Side-chain substitutions in a minibinder against RuvA

The target is the Holliday junction branch migration complex subunit RuvA from Desulfosudis oleivorans.

Target sequence: MIGYLEGTLLKKKEDRILLLAGPVGYEVLLPAVVMASLQGKREGDPLFFHIYHYQTERQPKPVLIGFNTEEEKDFFHLLITVEAIGPLKAVQCLTLPIGEVAEAIETGNSALLGQLKGVGGRTAQKMIATLKGKVGRFADAGHSSAPDVPVTGSLADQTVEVLVGQLGYKPNEARLMVAGALKRNPDVSTPEALFDEIFKHGQAQ

Starting binder sequence: SARERVRRRLRRLLRLVQRPDPDYYEVDRELTRIIREIRKMDDPNKKYYLGLIYYMQMNHRNNRRPFRELERLARSVLRLLN

Co-folded model of the target and the binder:
């Protein structure tokens, strides 16, 4: 089951992209709201996605559906529990940020839900009936989607990559520098603090 | 001075990421220019500044982090240069 992909953009299409991950090109279907976030991206640009892997007896060809955040994917999982909304329809109907859709569900705003692509009044009522009380955590206007993705994502791993790839340290040396900084200050959670701890270490005052 | 040029470029970077639809390549080019100006500085904290700017550029190139996060980091470097 593919849950995450990162790579480079090979091609944008209307509702999907071709993503090169290593030597393999993956076709990834994107909701309209996610595709819109790619405005300004060009072929060769780096991308990553949280993936919903969809395959059934009636849909034997695997479909990969991509999201910018784990929270978007979690909301999608709830959305497809609605009668009359399968994964492909859910991809089509996500034309607004999930916070707006979740708020409309929790407040019973069937008019806004009816503006979603392929969602009529009946489907909007089913969304409310099924999901009201269950999606409140997504109704924030903010993105609680600070990446929790481990592959690109730990501050320590990214810092080692910068030290080796850009600042010319040897891999073992860079790992020790970061490990040492985190031992000295285990509460470090920002790149500012970690690089400060790494490079100011020798100062007496 | 190199320090003044770096500050000017960081403010330009902030303007670029604050647009309604920031251009990926414009942002990447400005980060590269900032790196070049930092390398010209005679400053004991040069590696620290380079580390942060390379971190920003690597994340911009690799994983499409929100431009708000680049904005925050750029403001942090600006404060350190004052």

All structures here, and all gains or losses in binding, are computed rather than measured.

1. The binder substitution p.Arg61Leu is predicted to be neutral. Arg61, on helix 3, has no stable partner, whereas leucine meets target Val33 and Pro97. The binder also moves and loses hydrogen bonds to target Glu192, which may offset the gain. The starting design remains the current lead.

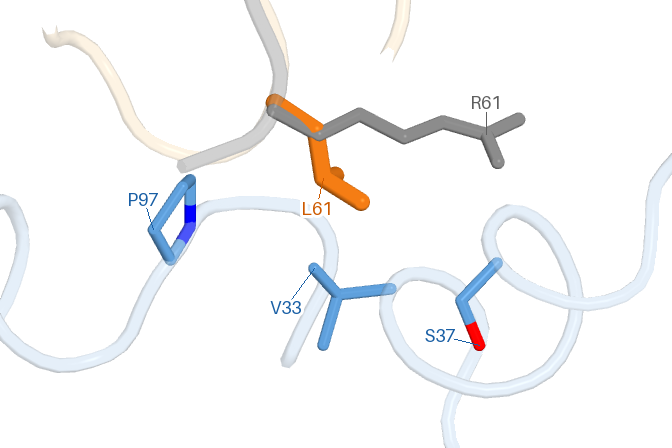
The binder's p.Arg61Leu near target Val33, Ser37 and Pro97, with the old side chain gray, the new one orange and target residues blue. Only one of the repeated predictions is pictured each time, with dashes for its possible hydrogen bonds; some don't hold up in repeat predictions, and the text doesn't count them.

2. With p.Tyr25Lys, on helix 2, expected binding is about the same. Neither side chain holds a contact with RuvA, so although the binder shifts, this position seems to contribute little.

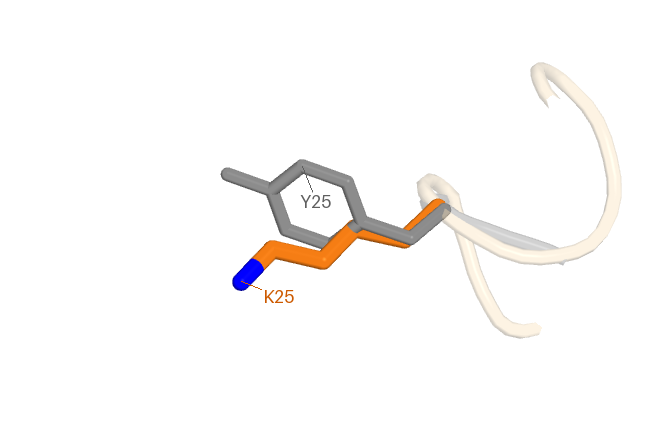
The site of p.Tyr25Lys, with no target residue near enough to draw.

3. The variant p.Gly51Val, p.Tyr54Ser, p.Arg61Phe, p.Ser76Tyr scores below the current lead. Valine fills the space beside target Val162, Leu167, Phe195 and Phe199, but position 54 releases target Leu167, and binder positions 55 and 76 lose hydrogen bonds. Branched valine may be too bulky here, though no substitution can be blamed alone.

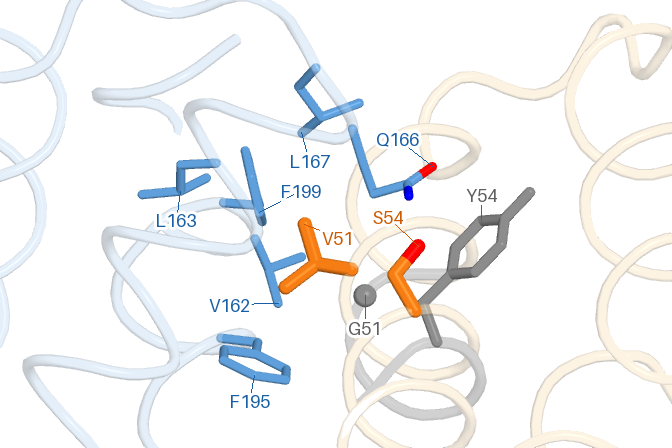
Substitutions p.Gly51Val and p.Tyr54Ser beside target Val162, Gln166, Leu167, Phe195 and Phe199.

4. Together, p.Gly51Trp, p.Tyr55Thr, p.Arg64Tyr and p.Arg72Tyr are predicted to impair binding severely. The complex cannot be modelled reliably, so only the old contacts offer clues. Binder Tyr55 covers target Leu155, Gln158, Val162, Pro191 and Phe195, a surface threonine is probably too small to span. Tyrosine cannot keep binder Arg72's salt bridge to target Glu192, and tryptophan may crowd the interface.

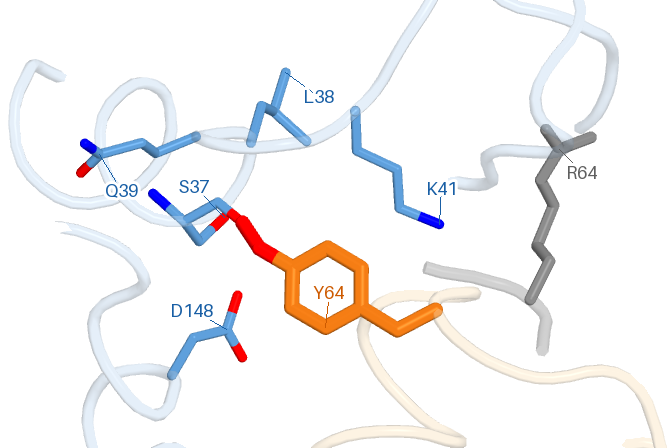
A view of p.Arg64Tyr with target Ser37, Leu38, Gln39, Lys41 and Asp148.

5. A variant carrying p.Asp21Leu, p.Tyr55Lys, p.Met58Leu and p.Leu73Lys is expected to be a far weaker binder. No trustworthy placement emerges. In the current lead, Tyr55 and Leu73 both rest against target Pro191, so the lysines plausibly bring charge onto a nonpolar patch, where shedding water is costly.

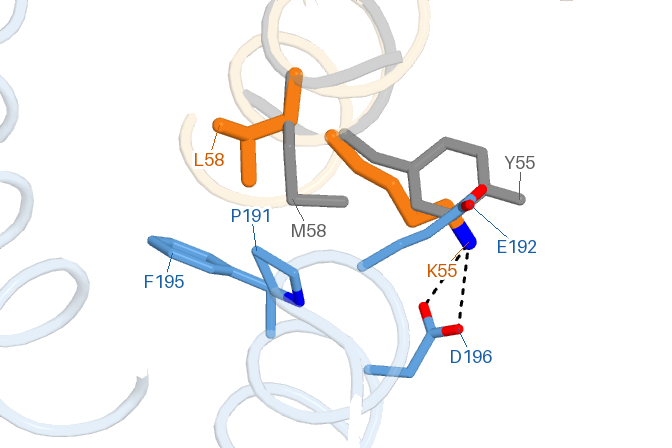
Substitutions p.Tyr55Lys and p.Met58Leu, shown with target Pro191, Glu192, Phe195 and Asp196.

6. Combining p.Asn45Val, p.Lys47Met, p.Arg61Met and p.Asn63His is predicted to be deleterious. Methionine at 47 lies against target Leu167, Tyr169 and Phe199 but lacks lysine's hydrogen bond to Tyr169. Binder His63 reaches target Tyr4 as the binder moves, while binder Tyr48 and Leu73 lose their links to target Glu192. Those losses may outweigh the new packing.

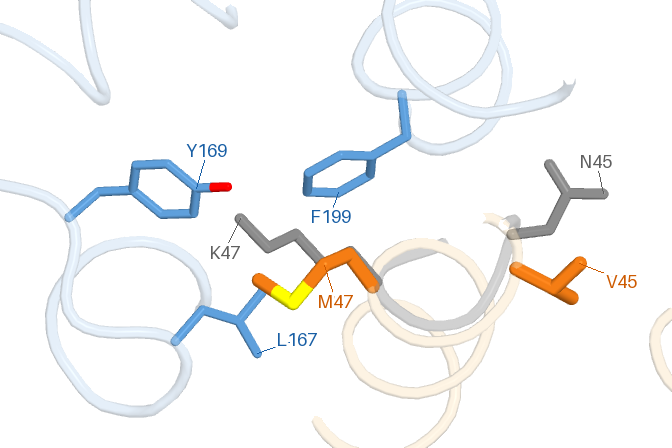
Substitutions p.Lys47Met and p.Asn45Val, with target Leu167, Tyr169 and Phe199.

7. The set p.Tyr25Gln, p.Lys47Glu, p.Tyr48Arg, p.Arg64Met scores level with the current lead and is not kept. Glutamate still hydrogen-bonds to target Tyr169, suggesting that position 47 needs no positive charge. Arginine at 48 trades contacts with target Glu192 and Phe195 for a salt bridge to Asp196. Position 64, formerly almost free, settles against a patch around target Leu38.

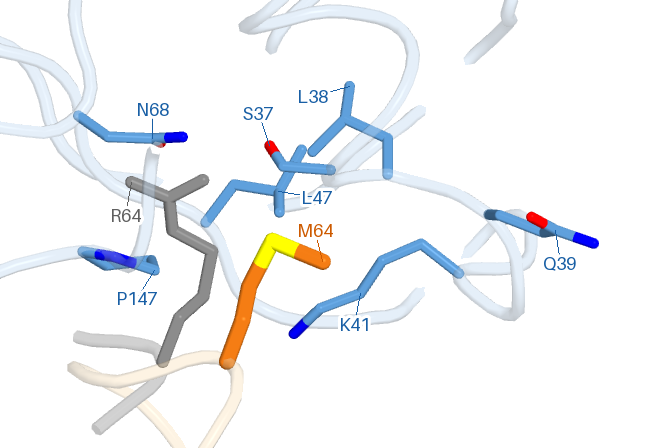
The substitution p.Arg64Met among target Ser37, Leu38, Lys41 and Pro147.

8. Introducing p.Arg61Asp, p.Asn63Val, p.Arg64Tyr and p.Arg65Gln is predicted to impair binding. This previously loose stretch gains a salt bridge to target Lys41 and packing around target Ala36. However, the repositioned binder loses contacts from its Met58 to target Val162 and from its Leu73 and Ser76 to target Glu192. Peripheral gains apparently do not repay central losses.

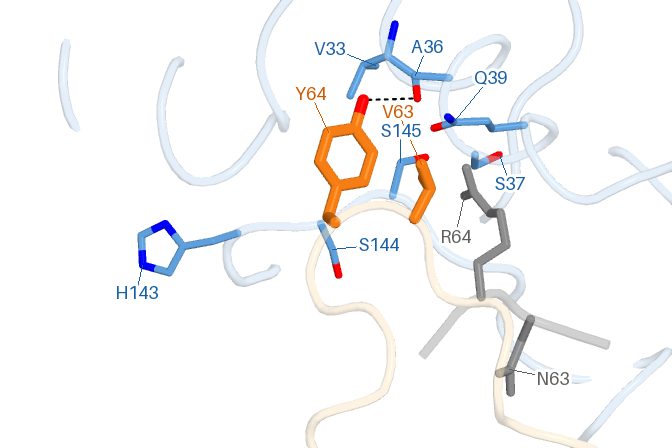
Substitutions p.Arg64Tyr and p.Asn63Val near target Val33, Ala36, Ser37, Gln39 and Ser144.

9. On its own, p.Gly51Ala is predicted to be beneficial. Glycine only grazes target Val162, Leu167 and Phe195, whereas alanine's methyl group presses on the rings of target Phe195 and Phe199 as the binder resettles. It probably fills a small hydrophobic gap, and may also steady helix 3, since alanine favors helices more than glycine does. This variant becomes the current lead.

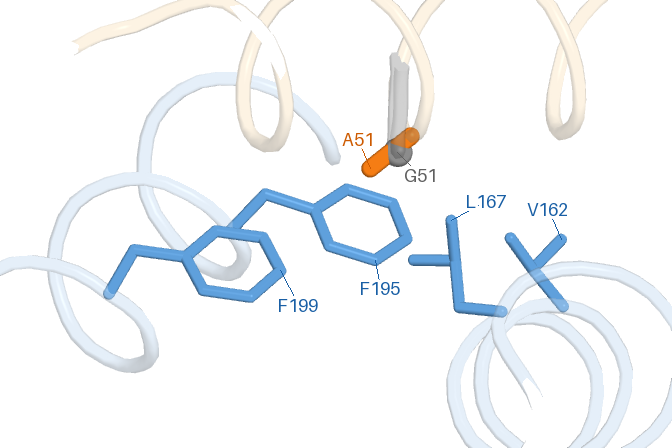
The substitution p.Gly51Ala facing target Val162, Leu167, Phe195 and Phe199.

10. The variant p.Asp21Arg, p.Asp23Ser, p.Asn59Gln, p.Asn62Tyr probably scores below the current lead. Glutamine preserves the hydrogen bond to target Gln158, tyrosine finds target Pro147, and loop positions 21 and 23 stay unengaged. The binder shifts, but these contacts do not explain a decline.

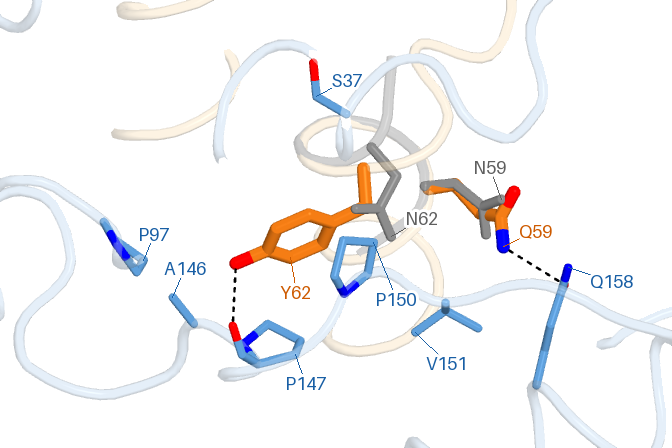
Substitutions p.Asn62Tyr and p.Asn59Gln with target Pro147, Pro150 and Gln158.

11. Much weaker binding is expected from p.Pro44Arg, p.Ala51Ser, p.Met58Arg and p.His60Phe. Serine keeps alanine's contacts but sets a hydroxyl against two nonpolar rings. Arginine at 58 forms a salt bridge with target Glu161 while giving up methionine's contacts with target Gln158 and Val162, and binder Leu52 also loses packing. Added polarity at 51, 58 or both is a plausible cause.

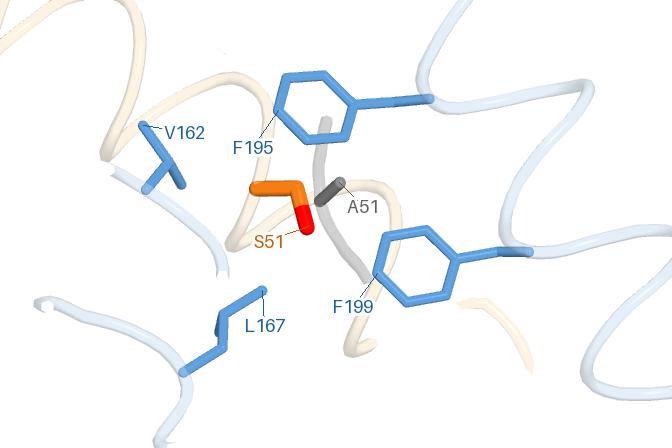
The substitution p.Ala51Ser beside target Val162, Leu167, Phe195 and Phe199.

12. The combination p.Leu52Arg, p.Tyr54Phe, p.Arg72His, p.Ser76Lys is predicted to be strongly deleterious, and its bound arrangement is uncertain. In the current lead, Leu52, Arg72 and Ser76 all meet target Glu192, so positive charge might seem suitable. Yet Leu52 also touches target Phe195, a likely poor neighbor for a buried charge, and mostly uncharged histidine is unlikely to sustain Arg72's salt bridge.

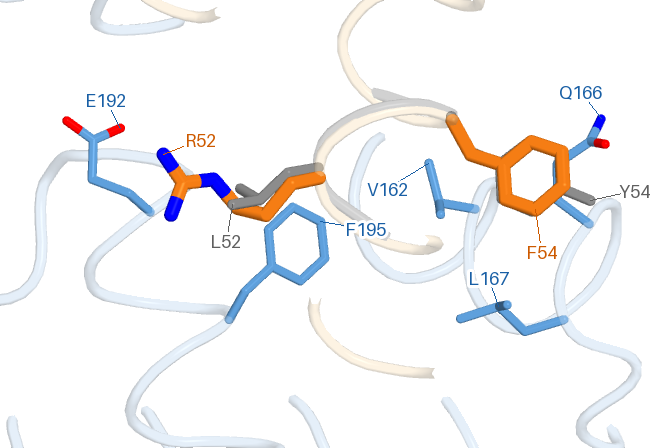
Substitutions p.Tyr54Phe and p.Leu52Arg with target Gln166, Leu167, Glu192 and Phe195.

13. Together, p.Tyr54Gly, p.Met58Leu, p.Asn62Tyr and p.Ser76Ile are predicted to improve binding. Leucine retains methionine's partners, isoleucine replaces a hydrogen bond to target Glu192 with packing, and Tyr62 only brushes RuvA. Glycine gives up tyrosine's packing against target Gln166 and Leu167, but the binder moves and its Arg39 now hydrogen-bonds to Gln166. Removing the ring may allow that approach, although no substitution is tested alone. All four enter the current lead.

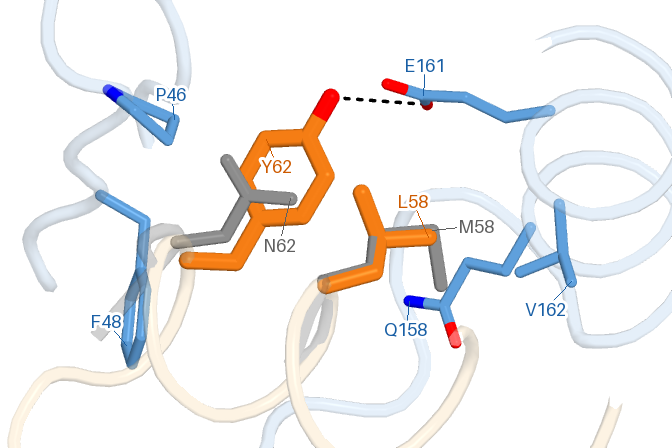
Substitutions p.Met58Leu and p.Asn62Tyr near target Pro46, Phe48, Gln158, Glu161 and Val162.

14. Taken alone, p.Asp21Arg is predicted to be neutral and is not kept. Unlike aspartate, arginine hydrogen-bonds to target Gln39 and the backbone of target Ala36. Binder Lys47 and Tyr55 each lose some packing, perhaps cancelling any benefit.

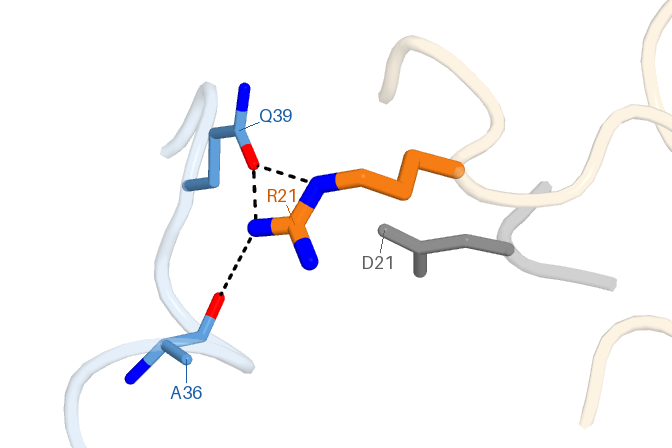
The substitution p.Asp21Arg with target Ala36 and Gln39.

15. The variant p.Asp21Arg, p.Asp23Ser, p.Ile53Ala, p.His60Ser scores slightly above the current lead and replaces it. The binder's placement changes, but none of these positions engages RuvA consistently before or after, so the contacts leave this small gain unexplained.

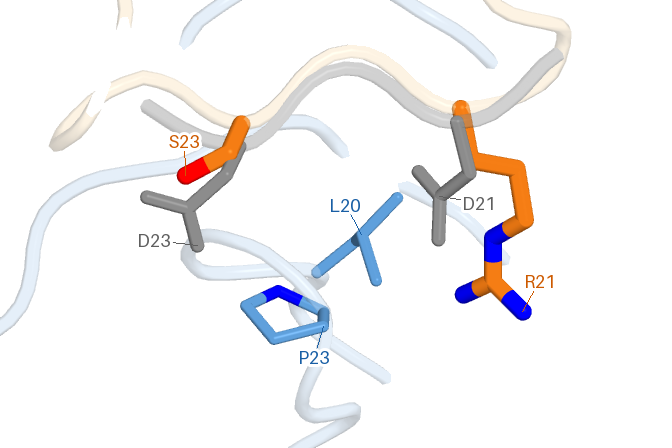
Substitutions p.Asp21Arg and p.Asp23Ser, shown with target Leu20 and Pro23.

16. Predicted binding is essentially unchanged by p.Arg21Glu, p.Asn45Asp, p.Tyr55Phe and p.Leu70Ile, so the current lead stands. Phenylalanine keeps all of tyrosine's packing but loses the hydrogen bond to target Gln158, suggesting that the ring matters more than the hydroxyl. New salt bridges from binder Glu21 to target Lys11 and Lys13 could, however, mask a cost.

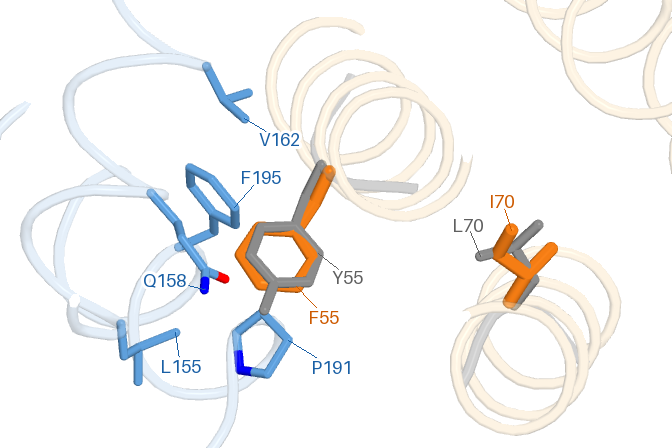
Substitutions p.Tyr55Phe and p.Leu70Ile with target Leu155, Gln158, Val162, Pro191 and Phe195.

17. A variant with p.Val17Leu scores about the same as the current lead and is set aside. Neither residue at this helix 1 position has a lasting target partner, which is consistent with the lack of effect.

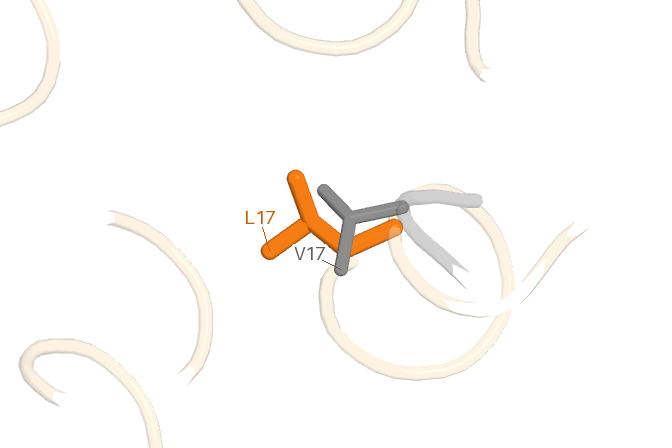
The site of p.Val17Leu, with no target residue within drawing range.

18. The substitution p.Lys47Ile is predicted to be neutral and is not adopted. Isoleucine keeps contact with target Leu167 and Phe199, and exchanges hydrogen bonds to target Tyr169 and Gln203 for packing against Tyr169. Nonpolar contact seems able to stand in for polar bonding here.

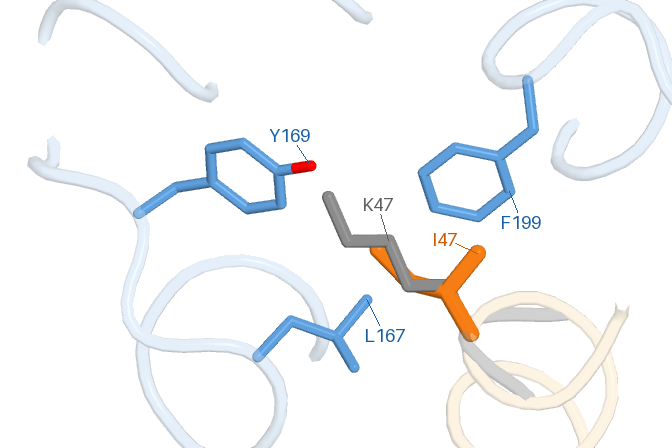
The substitution p.Lys47Ile against target Leu167, Tyr169 and Phe199.

The best design overall is variant 15, carrying p.Asp21Arg, p.Asp23Ser, p.Gly51Ala, p.Ile53Ala, p.Tyr54Gly, p.Met58Leu, p.His60Ser, p.Asn62Tyr and p.Ser76Ile. It is expected to be a far stronger binder than the start, and its interface is modelled with confidence.

Final binder sequence: SARERVRRRLRRLLRLVQRPRPSYYEVDRELTRIIREIRKMDDPNKKYYLALAGYMQLNSRYNRRPFRELERLARIVLRLLN

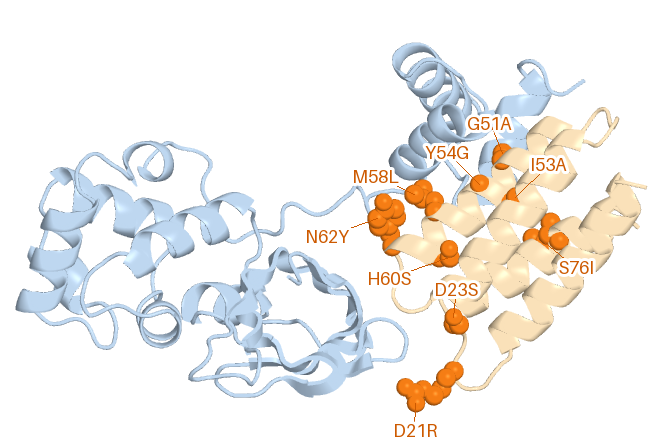
The whole final complex, with RuvA pale blue, the binder pale orange and side chains that differ from the start as orange spheres.

The predictions favor a binder that lays helix 3 across the nonpolar surface formed by target Leu155, Val162, Leu167, Pro191, Phe195 and Phe199. The clearest preference is for small, nonpolar alanine at binder position 51. Combined variants also point to an aromatic ring at 55, leucine at 52, and leucine or methionine at 58. Positions 47 and 48 accept varied side chains that still reach target Phe199, and 54 can be glycine, with binder Arg39 bonding to target Gln166. On helix 4, the favored arrangement sets binder Arg72, Leu73 and Ile76 around target Pro191 and Glu192.

The predictions disfavor variants with bulky or polar residues at binder position 51, no ring at 55, or positive charge at 52, 58 or 73, as well as those lacking Arg72, although each of these changes comes with others. Extra contacts from the binder's loops bring no dependable predicted gain, so preserving the central packing comes first.